Replacements in a minibinder against a Rhizobium DUF3010 protein

The target was a DUF3010 family protein from Rhizobium, possibly a single domain of it.

Target sequence: MICGVDIRANEAVLVIVTESEGLPQIADKPVKKLALSQEHSAPQMRQFMAAAESFFKENGVEQVVVKERTGGGLAAASGITYKIEALIQLSHANVSFVHGNTLRAFGKTNVGAIPQGILKYQTDAYLAAAWKLVK

Starting binder, 92 residues: GNLTLDEFITQIRALGDARDVDGALDLIRRRAEQVGQEEPFKAPYDALEAARDFSPDELLDVIDDIIEDAIYLALRSAEEAEAEVREEARRQ

A model of the two together, with the target as the first chain:
């Protein structure tokens, strides 16, 4: 299975996508939201990492695709989003990245259509996984 | 009385254009207090404070990032509230 990740504010949205008949499909329990409540707390960072790892292992996730922020300038993102990104990269799964513009283009295709089980705030995480799946 | 999301966006953009960092910091604090979600706004607040001496374009990049986070938080909260109501109805 492939898990897509979108990091916003102090949170990561995780969406698991599977394949059925060559097309992307949401899993039975497809969505998890993880928050890093205390940016400077090592115990909280360890808890976040353990929760992400547990979610990946319990759902047979081998690949994780993280949406990369557009721009990438010195001031473009807060430090907490990079901490969350790093904590996810330390998981057992193979982590790769995809640029938001790529996902926007993919979402306009027929195979990139958003399924009904995905809420709007979960869209980019879904697209990251679905895009990787159909390559 | 309170700030809508659209009013917050409009006002923080204007403050960023004017390079009024203190005004923008105050607006973030008010928004966080109003929506009862202070933890998600701590990092945006710190990022903006750190951006006080940035170039005008870099400051506006920080403001744009804060706006996207505010939109995400509002949308996520509304959608999760709707989903909880549907799940409670299913259980009852």

The target site combined strand residues R8, E11, V13 and K33, loop residues such as A9, S37 and R69, and helical residues including L74, A77, T81, K120 and Y121. The binder approached it mainly through its fourth helix. All structures and binding outcomes here were computed, and none was measured in an assay.

The first mutant, D69G with L75F and E79D, was predicted to bind worse than the starting design. Binder D69 had hydrogen bonded to the backbone of target A9, while L75 and E79 lay against target K120 and Y121. No reliable pose emerged, and the three replacements could not be judged separately.

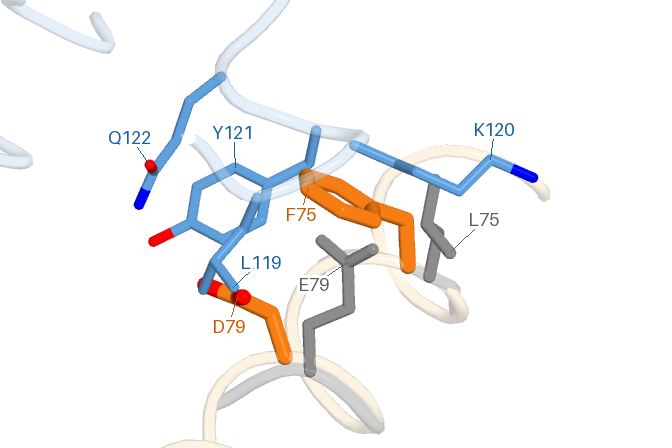
E79D and L75F overlaid on the earlier pose near target L119, K120 and Y121, with old side chains gray, new ones orange and target residues blue. Each close-up shows one of several predicted models, with close polar atoms joined by dashes; the text goes by what most predictions agree on, which may be fewer bonds.

With E58Y and Y72L, predicted affinity was lower. Binder E58 had only grazed target L74, but Y72 had rested on target R8, V13 and Y121 and hydrogen bonded to E11. Leucine lacks both ring and hydroxyl, which may explain why the placement became uncertain.

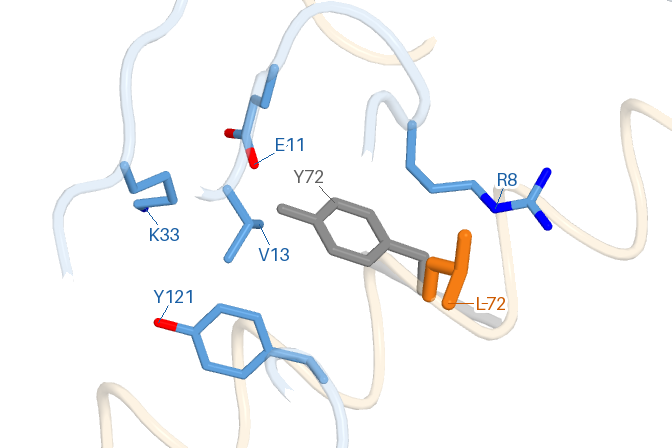
Y72L overlaid on the earlier pose near target R8, E11, V13 and Y121.

P40Y, A43K and D65F together were predicted to bind more weakly. Binder P40 and A43, in the third helix, had scarcely reached the target, whereas D65 had formed a salt bridge with target R69. All three side chains grew, and the mutant had no dependable pose.

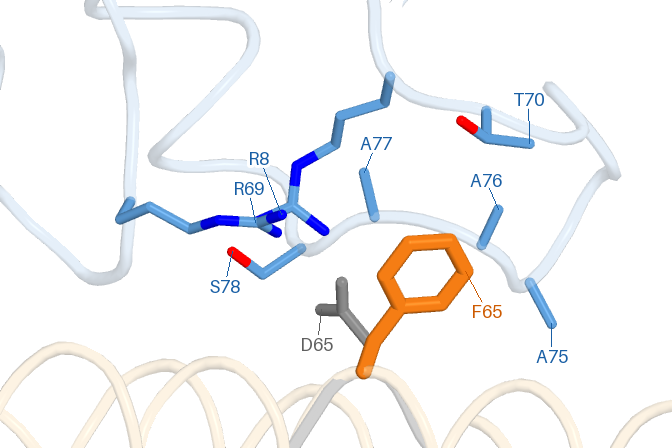
D65F overlaid on the earlier pose near target R69 and A77.

E79Y alone lowered predicted affinity. The binder's glutamate had hydrogen bonded to the backbone of target K120 and Y121. A carboxylate suits exposed backbone NH groups, and a bulky phenol probably could not take its place.

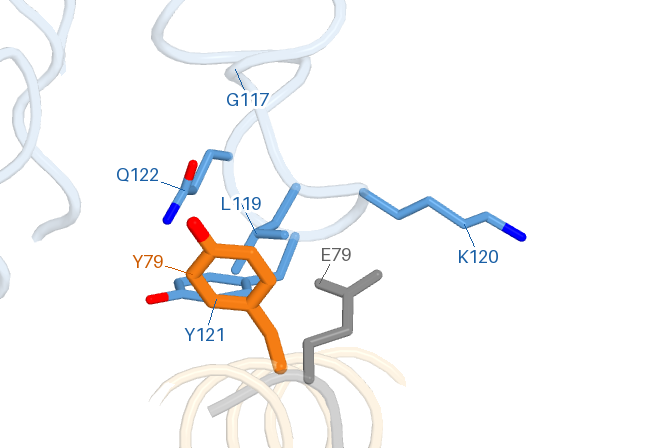
E79Y overlaid on the earlier pose near target L119, K120 and Y121.

The R76Y mutant was predicted to bind worse. Binder R76 had formed a salt bridge with target E11 and lain along K33 and Y121. Tyrosine removed a like charge beside target K33, but the lost ion pair may have mattered more.

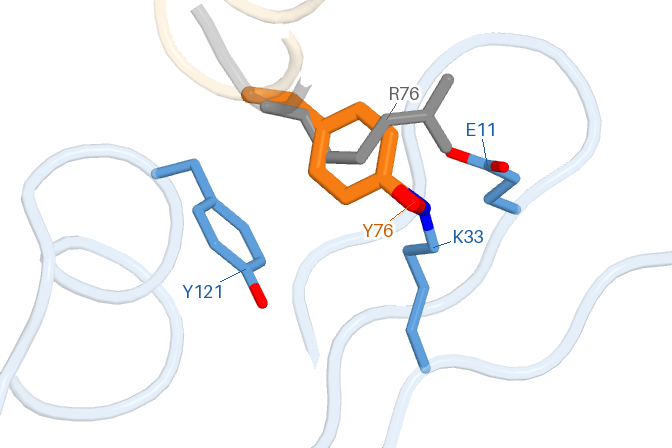
R76Y with target E11, K33 and Y121.

For E79H, predicted binding was weaker. Histidine can hydrogen bond, but it lacks glutamate's negative charge and flexibility, and so perhaps fitted the backbone of target K120 and Y121 poorly. Its pose was unresolved.

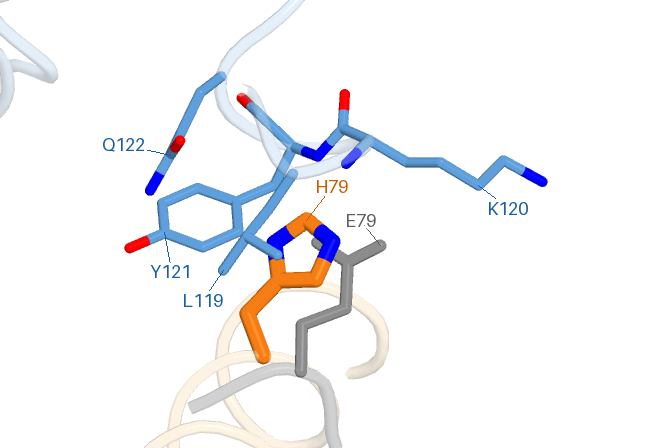
E79H overlaid on the earlier pose near target L119, K120 and Y121.

The mutant carrying K42R, P44L and D65N was predicted to bind far more tightly and became the working design. Binder L44 reached target A9, where proline had made no steady contact, and leucine may also have steadied the third helix. N65 traded the salt bridge with target R69 for a hydrogen bond to the backbone of target A76, while R42 stayed off the interface. Binder A47, E58 and D69 gained contacts with target S78, A75 and R8, respectively, though L75 left target K120 and Y121. No single replacement could be credited.

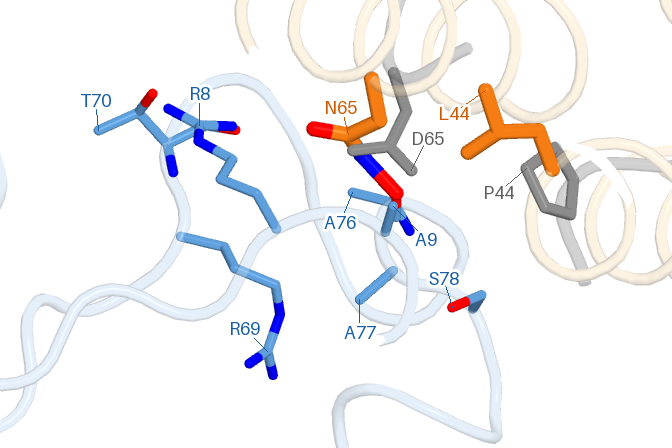
D65N and P44L with target A9, R69, A76 and A77.

L44P with N65E was predicted to bind much worse than this working design. The pair removed the leucine that touched target A9 and the amide bonded to target A76. Restoring proline and an acidic side chain largely undid the previous step, and no clear pose remained.

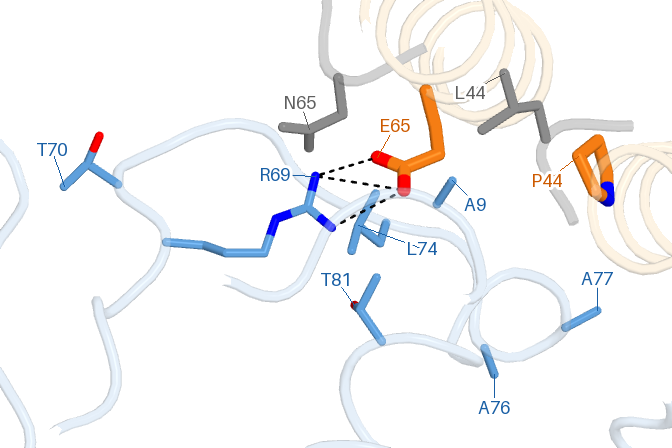
N65E and L44P with target A9, R69 and A76.

Predicted affinity fell sharply with P40D and A43M. Binder P40 had been marginal to the interface, but A43 now sat against target A9. Methionine may have been too large there, although the uncertain pose left the aspartate equally open to blame.

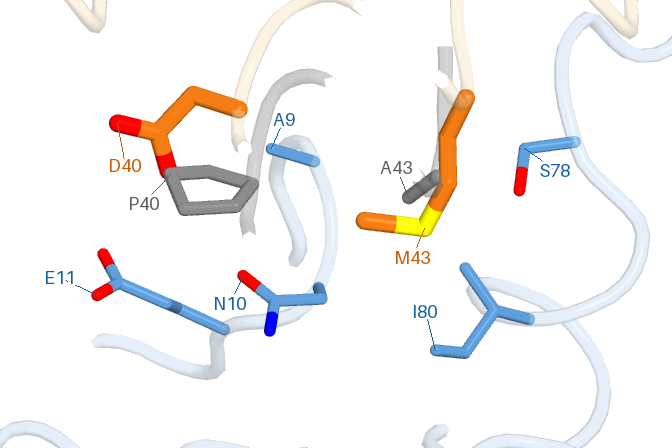
A43M and P40D with target A9, N10 and S78.

I71E was predicted to bind better and was carried into the working design. Neither side chain at this fourth-helix position touched the target steadily, yet binder L75 regained contact with target K120 and Y121. The effect was presumably indirect, and the contacts did not reveal its cause.

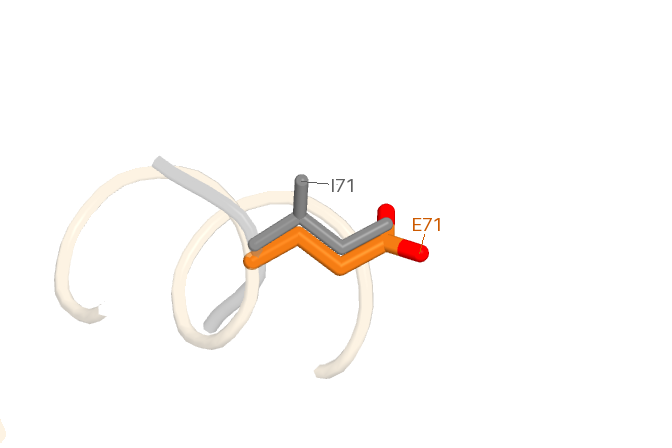
I71E, with no target residue close enough to be drawn.

D69S with E80P gave a much lower predicted affinity. Binder D69 had by now added a salt bridge with target R69 to its contacts with R8 and A9, and E80 had paired with target K33 and hydrogen bonded to Y121. Both charges were lost, and proline probably disturbed the helix.

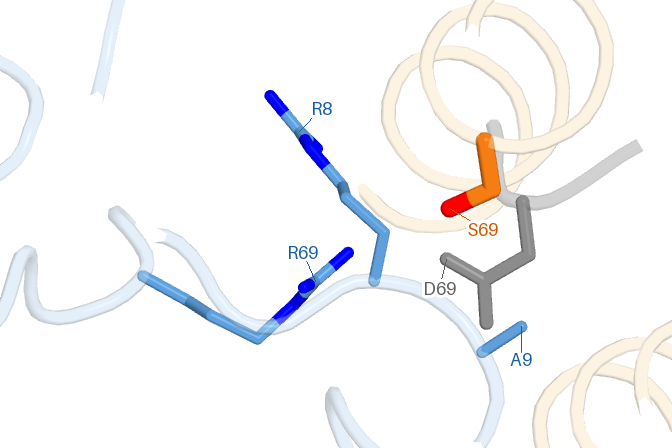
D69S with target R8, A9 and R69.

The combination of E68K, E79D and E80D was predicted to bind far more weakly. Binder D79 kept its backbone hydrogen bonds but no longer leaned on target K120, and D80 kept the salt bridge with target K33 but lost Y121. K68 brought a positive charge near target R8. Shorter reach, repulsion or both could have been responsible.

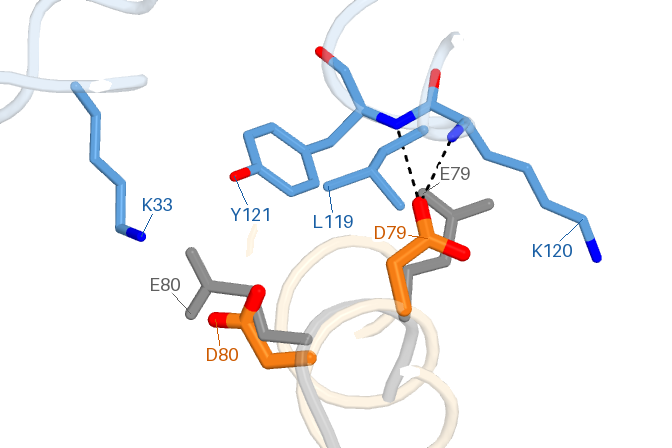
E79D and E80D with target K33, L119, K120 and Y121.

F54Y, Y72F and E80R made a mutant predicted to bind much worse. Binder F54, in a loop, had only brushed target A75. Phenylalanine at 72 lacked the hydroxyl for target E11, and arginine at 80 replaced the partner of target K33 with a like charge. No trustworthy pose was available to distinguish these effects.

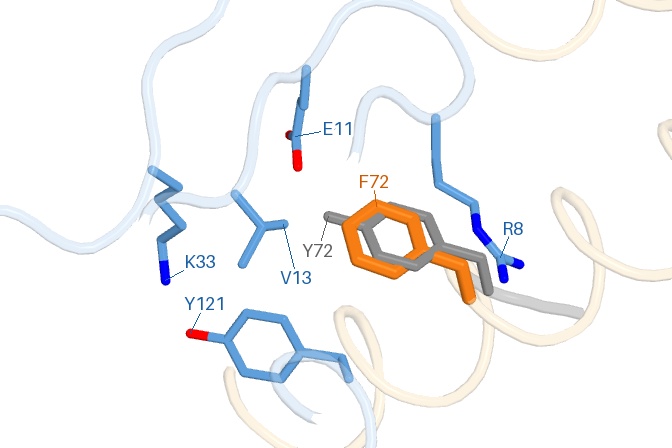
Y72F with target R8, E11, V13 and Y121.

With L44I and E79F, predicted affinity was far lower. Isoleucine changed the shape of the binder side chain meeting target A9, and phenylalanine could not hydrogen bond to the backbone of target K120 and Y121. The result agreed with the earlier ring replacements at 79, though L44I may have contributed.

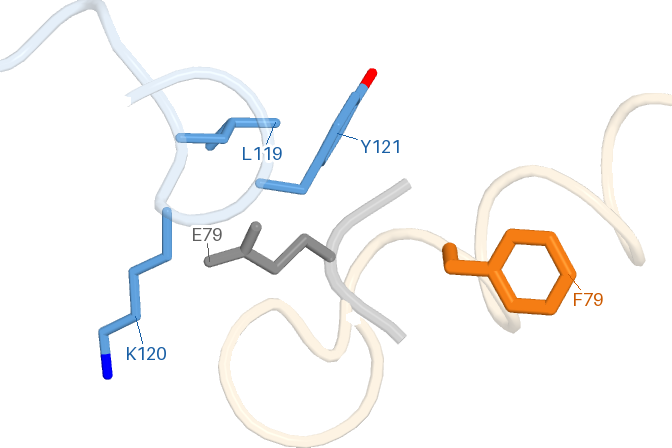
E79F overlaid on the earlier pose near target L119, K120 and Y121.

N65Y with A83L was predicted to bind more tightly, and both entered the working design. Binder N65 had most recently been hydrogen bonded to target R69. Y65 lay against that arginine, formed a backbone hydrogen bond with it and reached target T81 with another hydrogen bond. Binder A50 and V62 gained contacts with target A77 and L74, and E68 paired with target R69. Position 83 remained off the interface, making tyrosine the likelier contributor, though it was not tested alone.

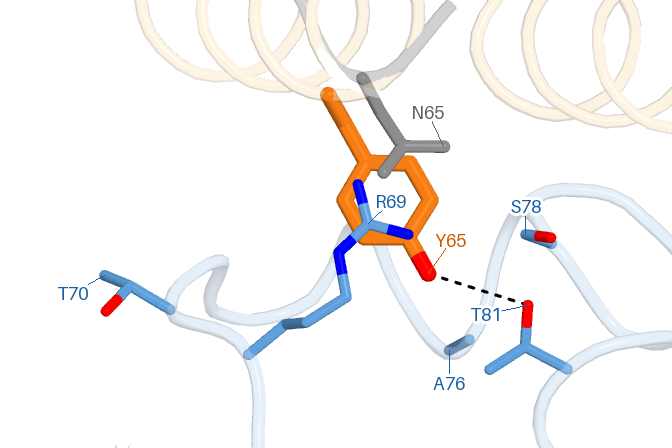
N65Y with target R69, T70 and T81.

Y65N, L75R and E79L together were predicted to bind far worse. They removed the binder ring from target R69, put a positive charge beside target K120 and gave up the backbone hydrogen bonds at K120 and Y121. Any of these could have left the pose undefined.

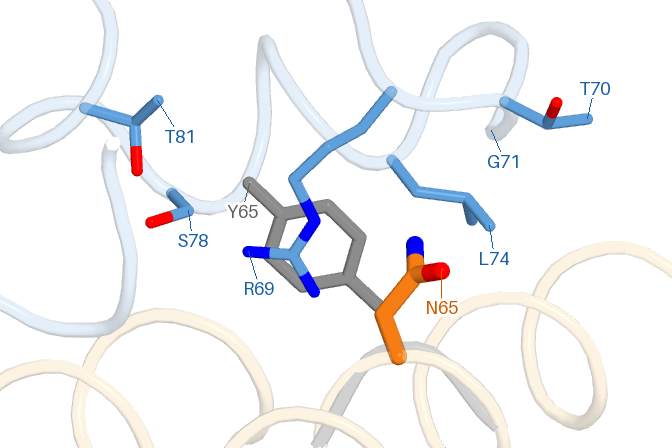
Y65N overlaid on the earlier pose near target R69 and T81.

E39Y alone reduced predicted affinity greatly. Binder E39, in the third helix, had hydrogen bonded to target S37, whereas tyrosine found no steady partner. The binder shifted, with A43 and L44 leaving target A9 and A50 leaving target A77, although Y72 gained contacts. The glutamate had apparently helped to position this helix.

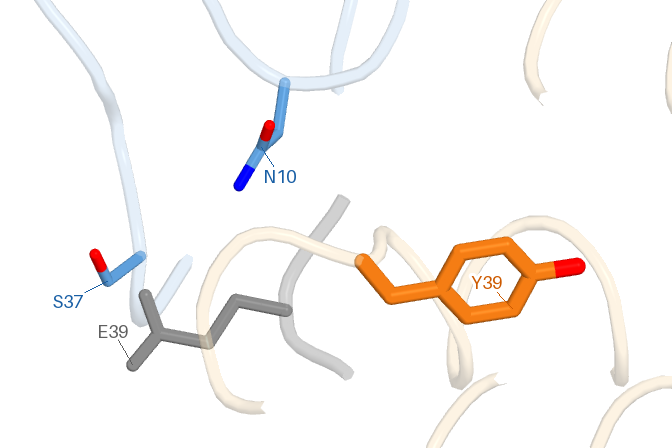
E39Y with target N10 and S37.

The D69H mutant was predicted to bind much more weakly. The binder's aspartate had touched target R8, bonded to the backbone of A9 and paired with target R69. A larger, mostly neutral ring probably suited this positively charged spot poorly.

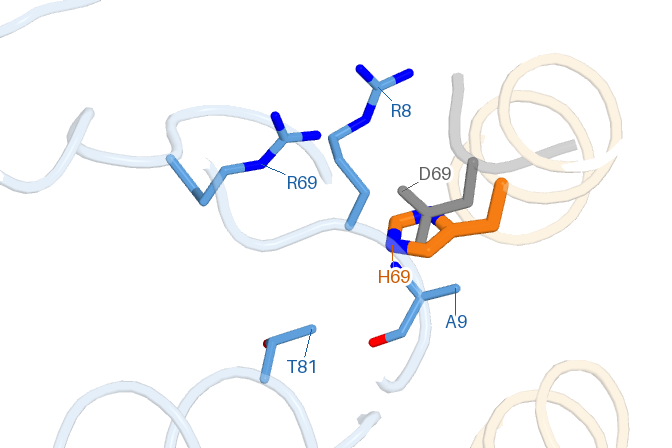
D69H with target R8, A9 and R69.

For D61E, Y65N and R86E, predicted affinity was lower. Binder position 61 lost target L74, N65 only skimmed target R69, T70 and A75, and position 86 stayed out of contact. Binder E68 also lost its salt bridge, and A43 and A50 lost their target contacts. This supported a role for Y65 without isolating it.

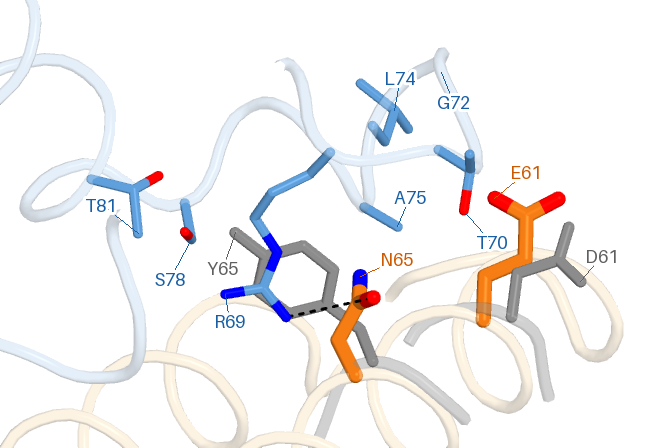
Y65N and D61E with target R69, L74 and T81.

The best design overall carried K42R, P44L, D65Y, I71E and A83L. It was predicted to bind far better than the start, with a confidently modelled interface.

Final sequence: GNLTLDEFITQIRALGDARDVDGALDLIRRRAEQVGQEEPFRALYDALEAARDFSPDELLDVIDYIIEDAEYLALRSAEEAELEVREEARRQ

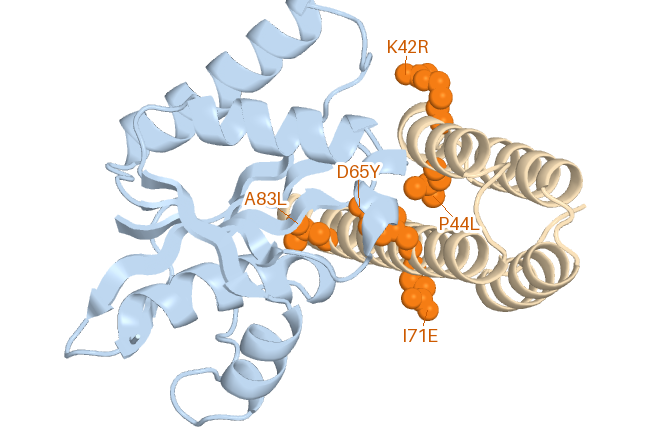
The whole final complex, with the target pale blue, the binder pale orange and side chains that differ from the start as orange spheres.

The predictions favored a fourth helix matched to the target's polar groups. Single replacements supported binder D69 beside target R8, A9 and R69, binder R76 opposite target E11, and binder E79 at the backbone of target K120 and Y121. Combined replacements suggested keeping tyrosines at binder 65 and 72, where each offered both a ring and a hydrogen bond, with leucine at 75 and glutamate at 80 for target Y121 and K33.

On the third helix, the predictions favored glutamate at binder 39 for target S37 and, less certainly, alanine at 43 and leucine at 44 against target A9. Away from the interface, they preferred glutamate to isoleucine at binder 71. They disfavored aromatic rings at binder 39, 69, 76 and 79 and, on evidence from combinations only, shorter acids at 79 and 80, prolines at 44 and 80, and added positive charges facing target R8, K33 or K120.